# Changes to an antibody Fv against a TonB C-terminal domain

The target is the C-terminal region of a TonB protein from the bacterial family Weeksellaceae.

Target sequence: MKKFAFLLLLSICNLCFSQETYNVKTVDQFAIYPTCKDSIDKFAECFDQKLNEDLQTKLSKIKLDKILKTQGEYFAKLNFVVDEEGNFTNIRISGNDVLGRISKEVLLKINNEQIDNETKISPALLNGNPVKINYAVPVKYVIK

The site spans helices and loops, mixing charged and hydrophobic side chains. The binder is an antibody Fv, made of heavy and light variable domains.

Starting design: VH: DVQLQESGPSLVKPSQTLSLTCSVTGDSIRRQLWSWIRKFPGNRLEYMGYVNRKGKSGYNPSLKSRISITRDTSKNQYYLDLNSVTTEDTATYYCANRDRKYWGQGTLVTVSA VL: DIVLTQSPATLSVTPGNSVSLSCRASQSIARPLHWYQQKSHESPRLLIKFAAALESGIPSRFSGSGSGTDFTLSINSVETEDFGMYFCQQSFNPPATFGGGTKLEIK

The site includes target Asn112 through Lys120, the loop from Ser122 to Pro130, and several residues between Asp28 and Phe43. Numbering runs sequentially along each chain rather than following an antibody scheme, and binder residues are labelled heavy or light. Every structure and outcome here is computed, and none is measured. Each trial alters the parent, meaning the best design so far.

## 1. Heavy Asn52 to Ile

Heavy Asn52, in CDR-H2, rests against target Asp116 and hydrogen-bonds to its backbone. Replacing it with isoleucine is predicted to weaken binding. The variant has no reliable pose, but isoleucine's side chain cannot form that hydrogen bond, which probably accounts for some of the loss.

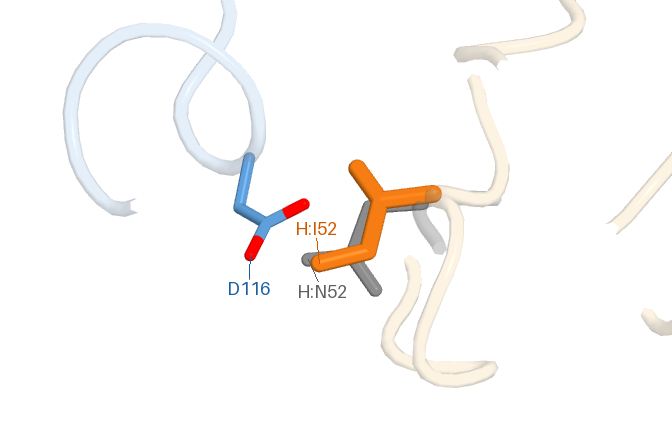
Heavy Asn52 to Ile beside target Asp116, with the old side chain in gray, the new one in orange and the target residue in blue. These views use one predicted model apiece and draw its polar contacts as dashes; the text follows the consensus of the predictions, so the two can differ.

## 2. Light Ala30 to Val

Light Ala30, in CDR-L1, just grazes target Ile32 and Cys36. Valine here is predicted to weaken binding, so alanine stays. The complex is too uncertain to show new contacts. A branched side chain may need more room than this part of the loop offers.

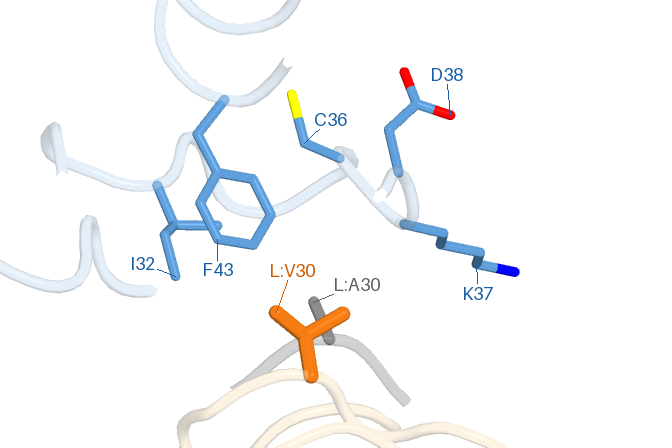
Light Ala30 to Val, with target Ile32, Cys36, Lys37, Asp38 and Phe43.

## 3. Heavy Leu33 to Gly

In CDR-H1, heavy Leu33 lies against target Glu118. The change to glycine is predicted to weaken binding, and the Fv cannot be placed with confidence. Removing the side chain takes away packing surface and frees the backbone, either of which could be costly.

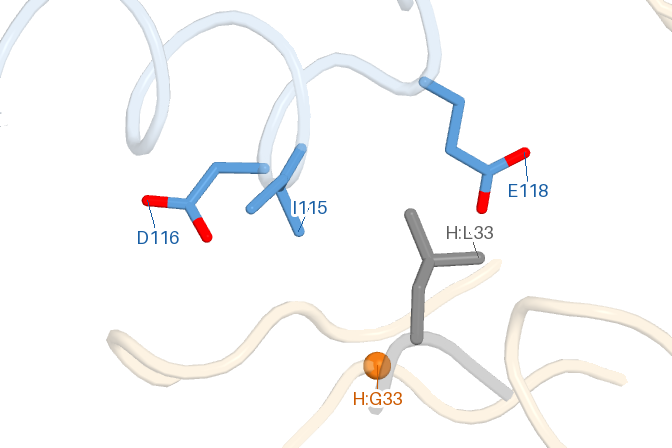
Heavy Leu33 to Gly, near target Ile115, Asp116 and Glu118.

## 4. Heavy Arg98 to Met

Heavy Arg98, in CDR-H3, leans on target Lys120, bringing positive charges close together. Methionine, a long but uncharged replacement, is predicted to weaken binding. No dependable pose emerges. Arginine seems to contribute something, perhaps through its hydrogen-bonding tip, that outweighs any repulsion.

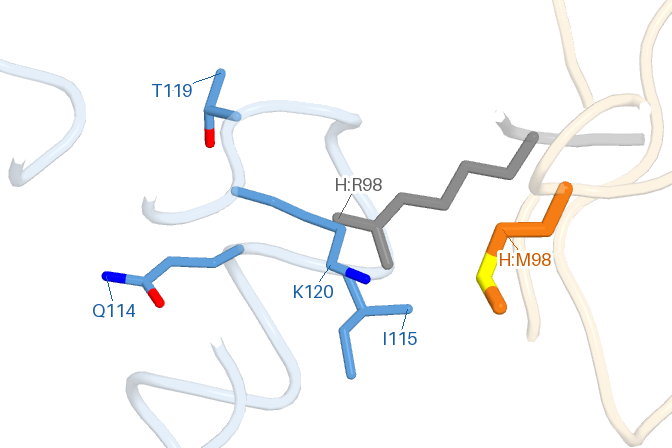
Heavy Arg98 to Met, with target Gln114, Ile115, Thr119 and Lys120.

## 5. Light Phe92 to Tyr

The ring of light Phe92, in CDR-L3, sits against target Lys37. Adding a hydroxyl to make tyrosine is predicted to weaken binding. The variant's contacts cannot be assigned reliably. One possibility is that the hydroxyl must shed water without finding a partner at the interface.

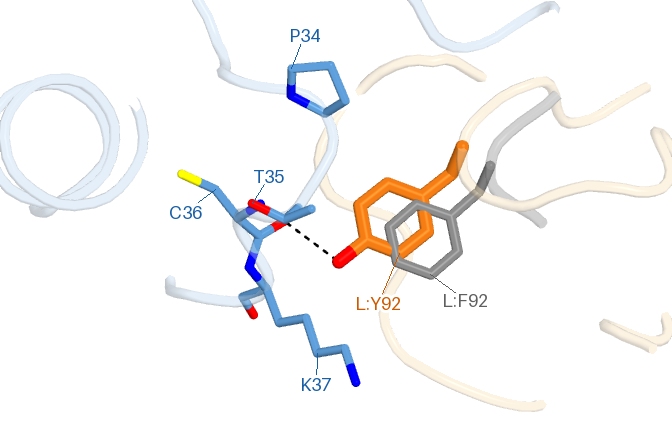
Light Phe92 to Tyr, beside target Pro34, Thr35, Cys36 and Lys37.

## 6. Heavy Arg98 to Gln

The parent is still the starting design, with heavy Arg98 against target Lys120. Glutamine in its place is predicted to weaken binding and leaves the pose uncertain. Since both polar and nonpolar neutral replacements fall short, arginine's charge, reach or guanidinium group probably matters here.

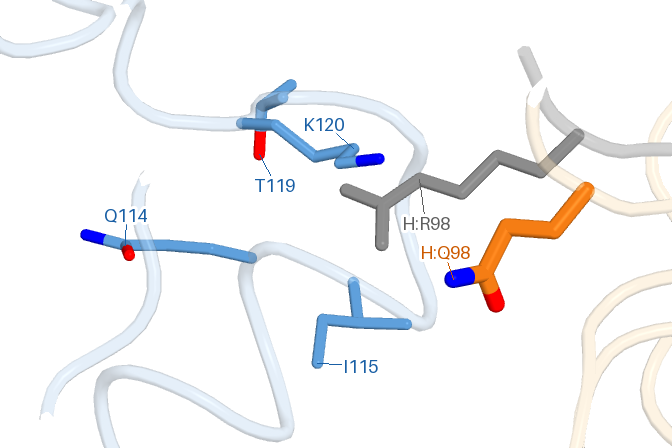
Heavy Arg98 to Gln, with target Gln114, Ile115, Thr119 and Lys120.

## 7. Light Ser28 to Lys

Light Ser28, in CDR-L1, makes only glancing contact with target Lys37. The change to lysine is predicted to strengthen binding, and this variant becomes the parent.

Light Lys28 lies against target Ile40, while light Arg31 loses its hydrogen bond to the backbone of target Phe30. The benefit plausibly comes from lysine's long hydrocarbon stem, which can cover a hydrophobic surface beyond serine's reach.

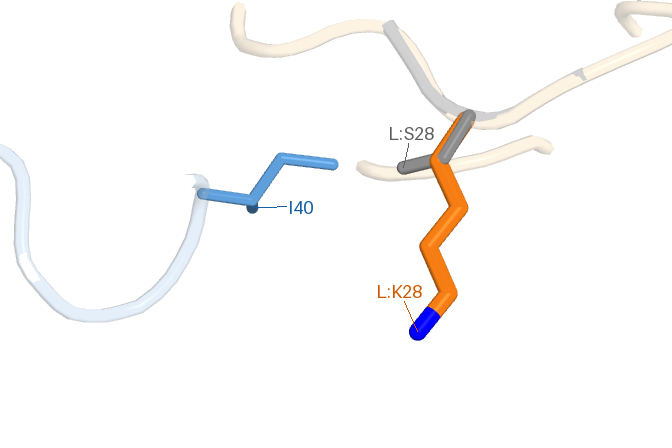
Light Ser28 to Lys, beside target Ile40.

## 8. Light Ala30 to Asn

In the new parent, light Ala30 nestles against target Ile32 and Phe43. Asparagine is predicted to weaken binding greatly, with no trustworthy pose to inspect. Valine and asparagine differ in polarity but are both larger than alanine, which suggests limited space. Placing an amide among hydrophobic neighbors may add to the cost.

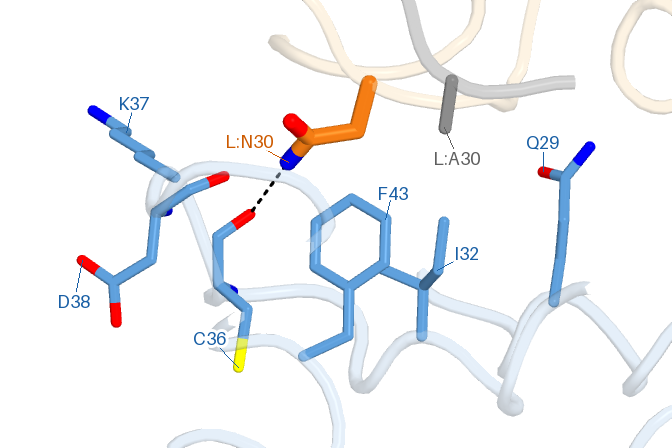
Light Ala30 to Asn, with target residues including Ile32, Cys36 and Phe43.

## 9. Light Ser91 to Asp

Light Ser91, in CDR-L3, has no persistent contact with the target. Aspartate is predicted to strengthen binding and is carried forward alongside light Lys28.

The new side chain only brushes target Thr119. Elsewhere, heavy Arg98 gains hydrogen bonds to the backbone of target Asn117 and Glu118, and light Pro32 settles against target Ile32. Light Arg31 loses its hydrogen bond to target Gln29, and light Ala53 no longer rests on target Pro130. The gain appears indirect: the negative charge may help position heavy Arg98.

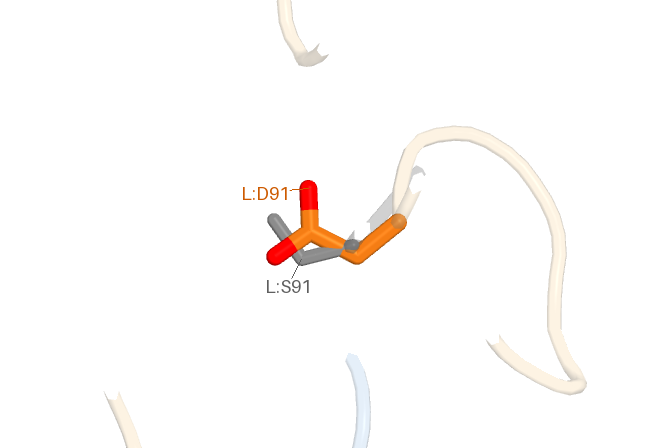
Light Ser91 to Asp, with no target residue near enough to be drawn.

## 10. Light Ile29 to Leu

Light Ile29, in CDR-L1, is in marginal contact with target Ile40. Its isomer leucine is predicted to weaken binding sharply.

Light Leu29 keeps no lasting target contact. Heavy Arg53 loses its backbone hydrogen bond to target Asp116, heavy Arg98 loses its bond to the backbone of target Ile115, and heavy Tyr47 stops packing against target Glu118. Heavy Leu33 now meets target Glu118, and light Ala53 meets target Asn129. These scattered effects suggest that isoleucine supports a loop shape that helps seat the whole Fv.

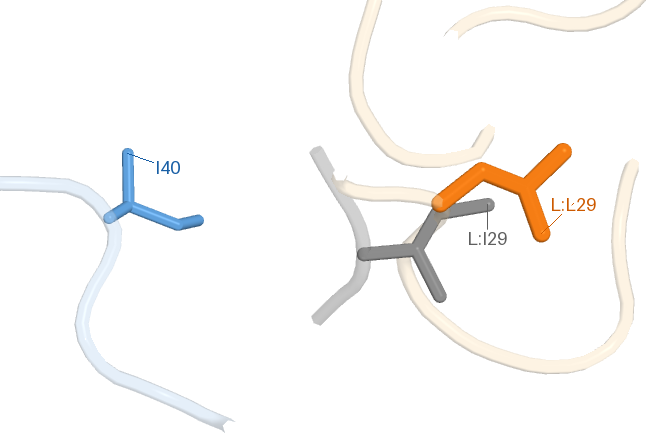
Light Ile29 to Leu, near target Ile40.

## 11. Heavy Arg53 to Leu

Heavy Arg53, in CDR-H2, hydrogen-bonds to the side chain and backbone of target Asn112 and lies across target Ile115 and Asp116. It also holds that aspartate through a salt bridge and a backbone hydrogen bond. Substituting leucine is predicted to weaken binding greatly. No reliable complex results, but the likely cause is that leucine offers packing without arginine's charge or side-chain hydrogen bonds.

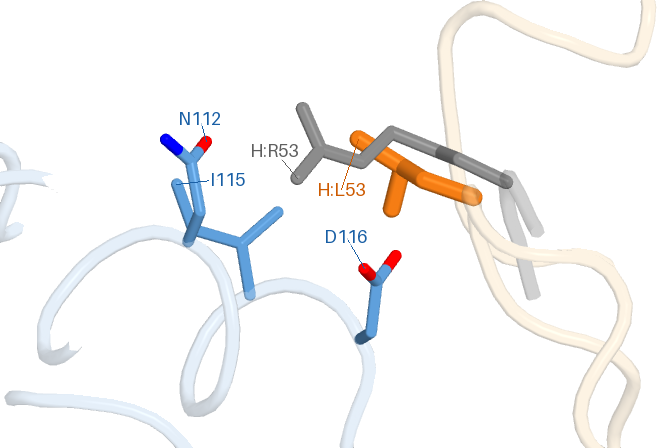
Heavy Arg53 to Leu, with target Asn112, Ile115 and Asp116.

## 12. Light Asp91 to Leu

The parent's light Asp91 skims target Thr119. Leucine, similar in shape but nonpolar, is predicted to weaken binding by a wide margin.

Light Leu91 grazes target Glu118, which gains packing from heavy Leu33 and a salt bridge with heavy Arg100. Heavy Tyr47 switches from packing against that glutamate to hydrogen-bonding with it. However, heavy Arg98 loses the bonds to the backbone of target Asn117 and Glu118 that arrived with aspartate, suggesting that this arrangement is worth more than the new contacts.

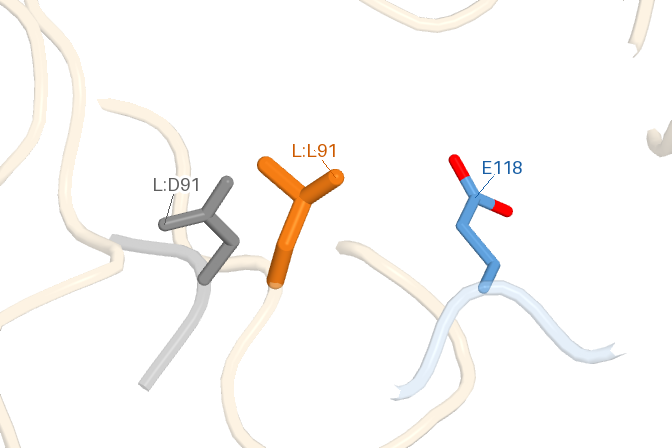
Light Asp91 to Leu, beside target Glu118.

## 13. Heavy Arg53 to Lys

Heavy Arg53 spans target Asn112, Ile115 and Asp116 with hydrogen bonds, packing and a salt bridge. Lysine, which is also positive, is predicted to weaken binding severely, and its pose is unresolved. Charge alone seems insufficient. Arginine's broad guanidinium group can probably bridge partners that neither lysine nor leucine can.

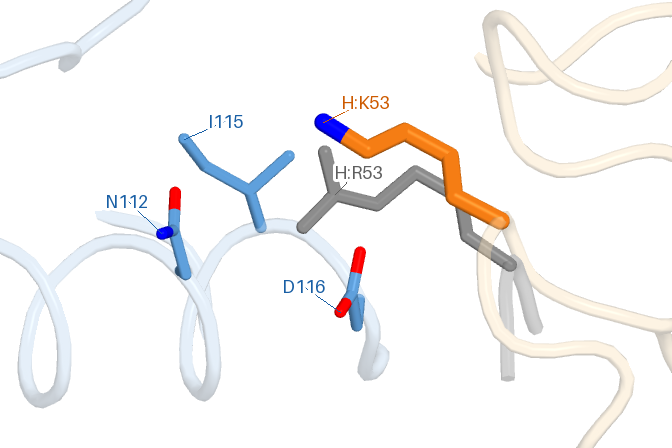
Heavy Arg53 to Lys, with target Asn112, Ile115 and Asp116.

## 14. Heavy Tyr50 to Glu

Heavy Tyr50, in CDR-H2, presses against target Asn117 and Glu118. Exchanging it for glutamate is predicted to weaken binding greatly. With no credible pose, the reason is tentative: the change removes an aromatic surface and would put a negative charge beside the target's glutamate.

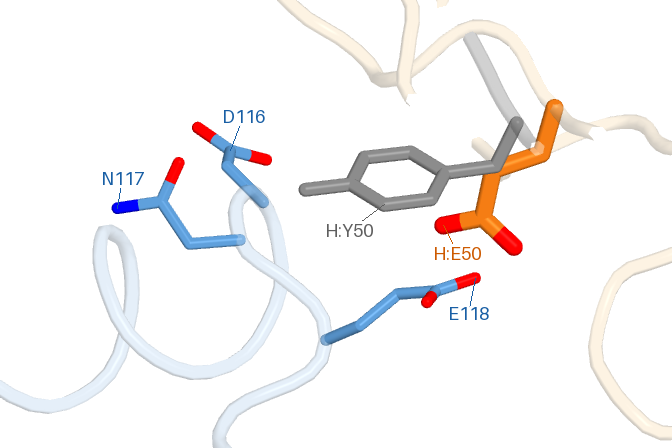
Heavy Tyr50 to Glu, near target Asp116, Asn117 and Glu118.

## 15. Light Asp91 to Met

Light Asp91 has only its faint contact with target Thr119. Putting methionine there is predicted to weaken binding sharply, so aspartate stays.

Light Met91 brushes target Glu118, which gains a hydrogen bond from heavy Tyr47. Light Arg31 recovers its bonds to target Gln29 and the backbone of target Phe30. Meanwhile, heavy Arg53 loses its bond to the target backbone at Asn112, and heavy Arg98 loses those at Ile115 and Asn117. Aspartate seems to support the heavy chain's hold on that backbone better than serine, leucine or methionine.

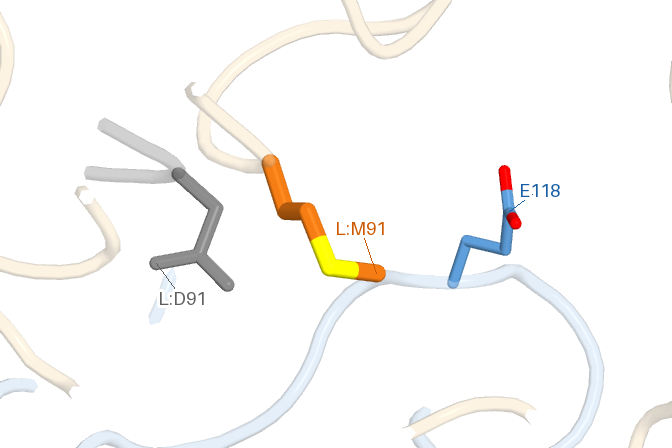
Light Asp91 to Met, beside target Glu118.

## 16. Light Pro32 to Leu

Light Pro32, in CDR-L1, rests on target Ile32. Leucine is predicted to strengthen binding and joins light Lys28 and Asp91 in the parent.

Light Leu32 packs against target Ser122 instead. Its longer side chain may fill the space better, or removing proline may relax the loop. The exchange of contacts alone does not explain the gain.

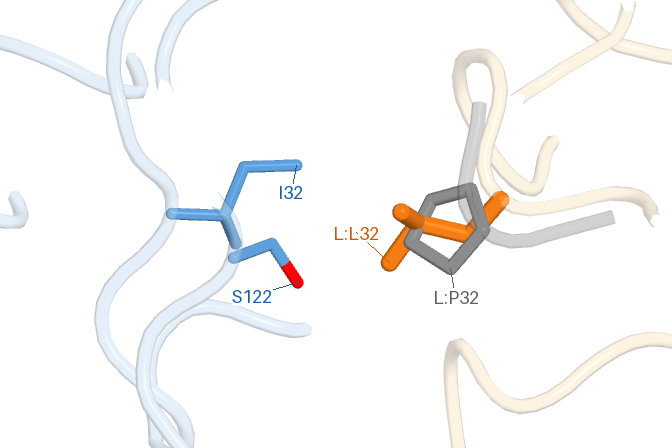
Light Pro32 to Leu, with target Ile32 and Ser122.

## 17. Heavy Tyr50 to Arg

In this parent, heavy Tyr50 lies against target Glu118. The change to arginine is predicted to weaken binding and is not kept.

Heavy Arg50 packs against target Glu118, forms a salt bridge with it and hydrogen-bonds to the backbone of target Asp116. Heavy Leu33 gains contact with target Ile115 and Glu118, and heavy Tyr47 trades packing for a hydrogen bond to the latter. Yet heavy Arg98 loses its bonds to the target backbone at Ile115 and Asn117. With replacements of either charge faring worse, tyrosine's flat, neutral ring probably suits this position better.

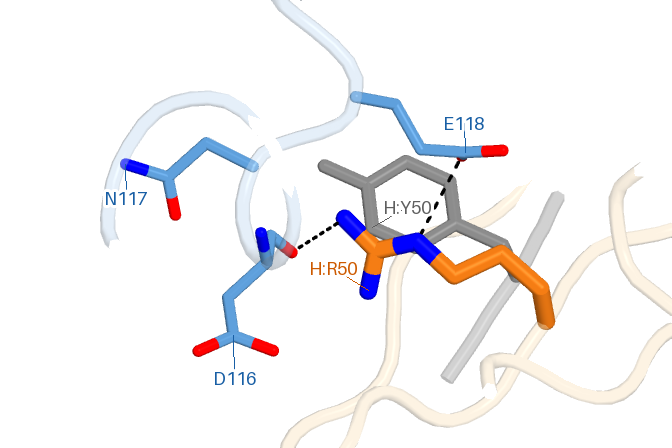
Heavy Tyr50 to Arg, near target Asp116, Asn117 and Glu118.

## The best design

The best design comes from trial 16 and combines light Ser28 to Lys, light Ser91 to Asp and light Pro32 to Leu with an unchanged heavy chain. It is predicted to bind much more strongly than the starting design, and its interface is modelled with confidence.

Final design: VH: DVQLQESGPSLVKPSQTLSLTCSVTGDSIRRQLWSWIRKFPGNRLEYMGYVNRKGKSGYNPSLKSRISITRDTSKNQYYLDLNSVTTEDTATYYCANRDRKYWGQGTLVTVSA VL: DIVLTQSPATLSVTPGNSVSLSCRASQKIARLLHWYQQKSHESPRLLIKFAAALESGIPSRFSGSGSGTDFTLSINSVETEDFGMYFCQQDFNPPATFGGGTKLEIK

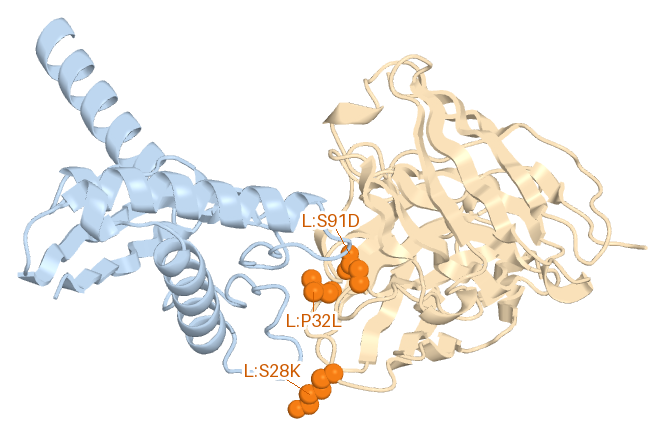
The whole final complex, with the target in pale blue, the binder in pale orange and the side chains that differ from the start as orange spheres.

## What this target wants from a binder

Along target Asn112 to Lys120, the predictions favor hydrogen bonds to the backbone. Heavy Arg53 engages target Asn112 and pairs with Asp116, heavy Asn52 bonds to the backbone of target Asp116, and heavy Arg98 reaches that of Ile115, Asn117 and Glu118. Against the side chain of target Glu118, the aromatic heavy Tyr50 is preferred, with heavy Tyr47 packing alongside.

On the light chain, the predictions favor side chains sized to their neighbors: long Lys28 on target Ile40, small Ala30 on target Phe43, aliphatic Leu32 on target Ser122, and nonpolar, aromatic Phe92 across target Lys37, Ile40 and Phe43. Branched light Ile29 and acidic light Asp91 are favored despite little direct contact, probably because they position other residues.

The predictions argue against replacing either heavy-chain arginine, making heavy Asn52 or light Asp91 hydrophobic, removing the side chain of heavy Leu33, enlarging light Ala30, or putting a charge at heavy position 50. Even conservative changes at light Ile29 and Phe92 are disfavored, as are new salt bridges to target Glu118 that come at the expense of hydrogen bonds to the target's backbone.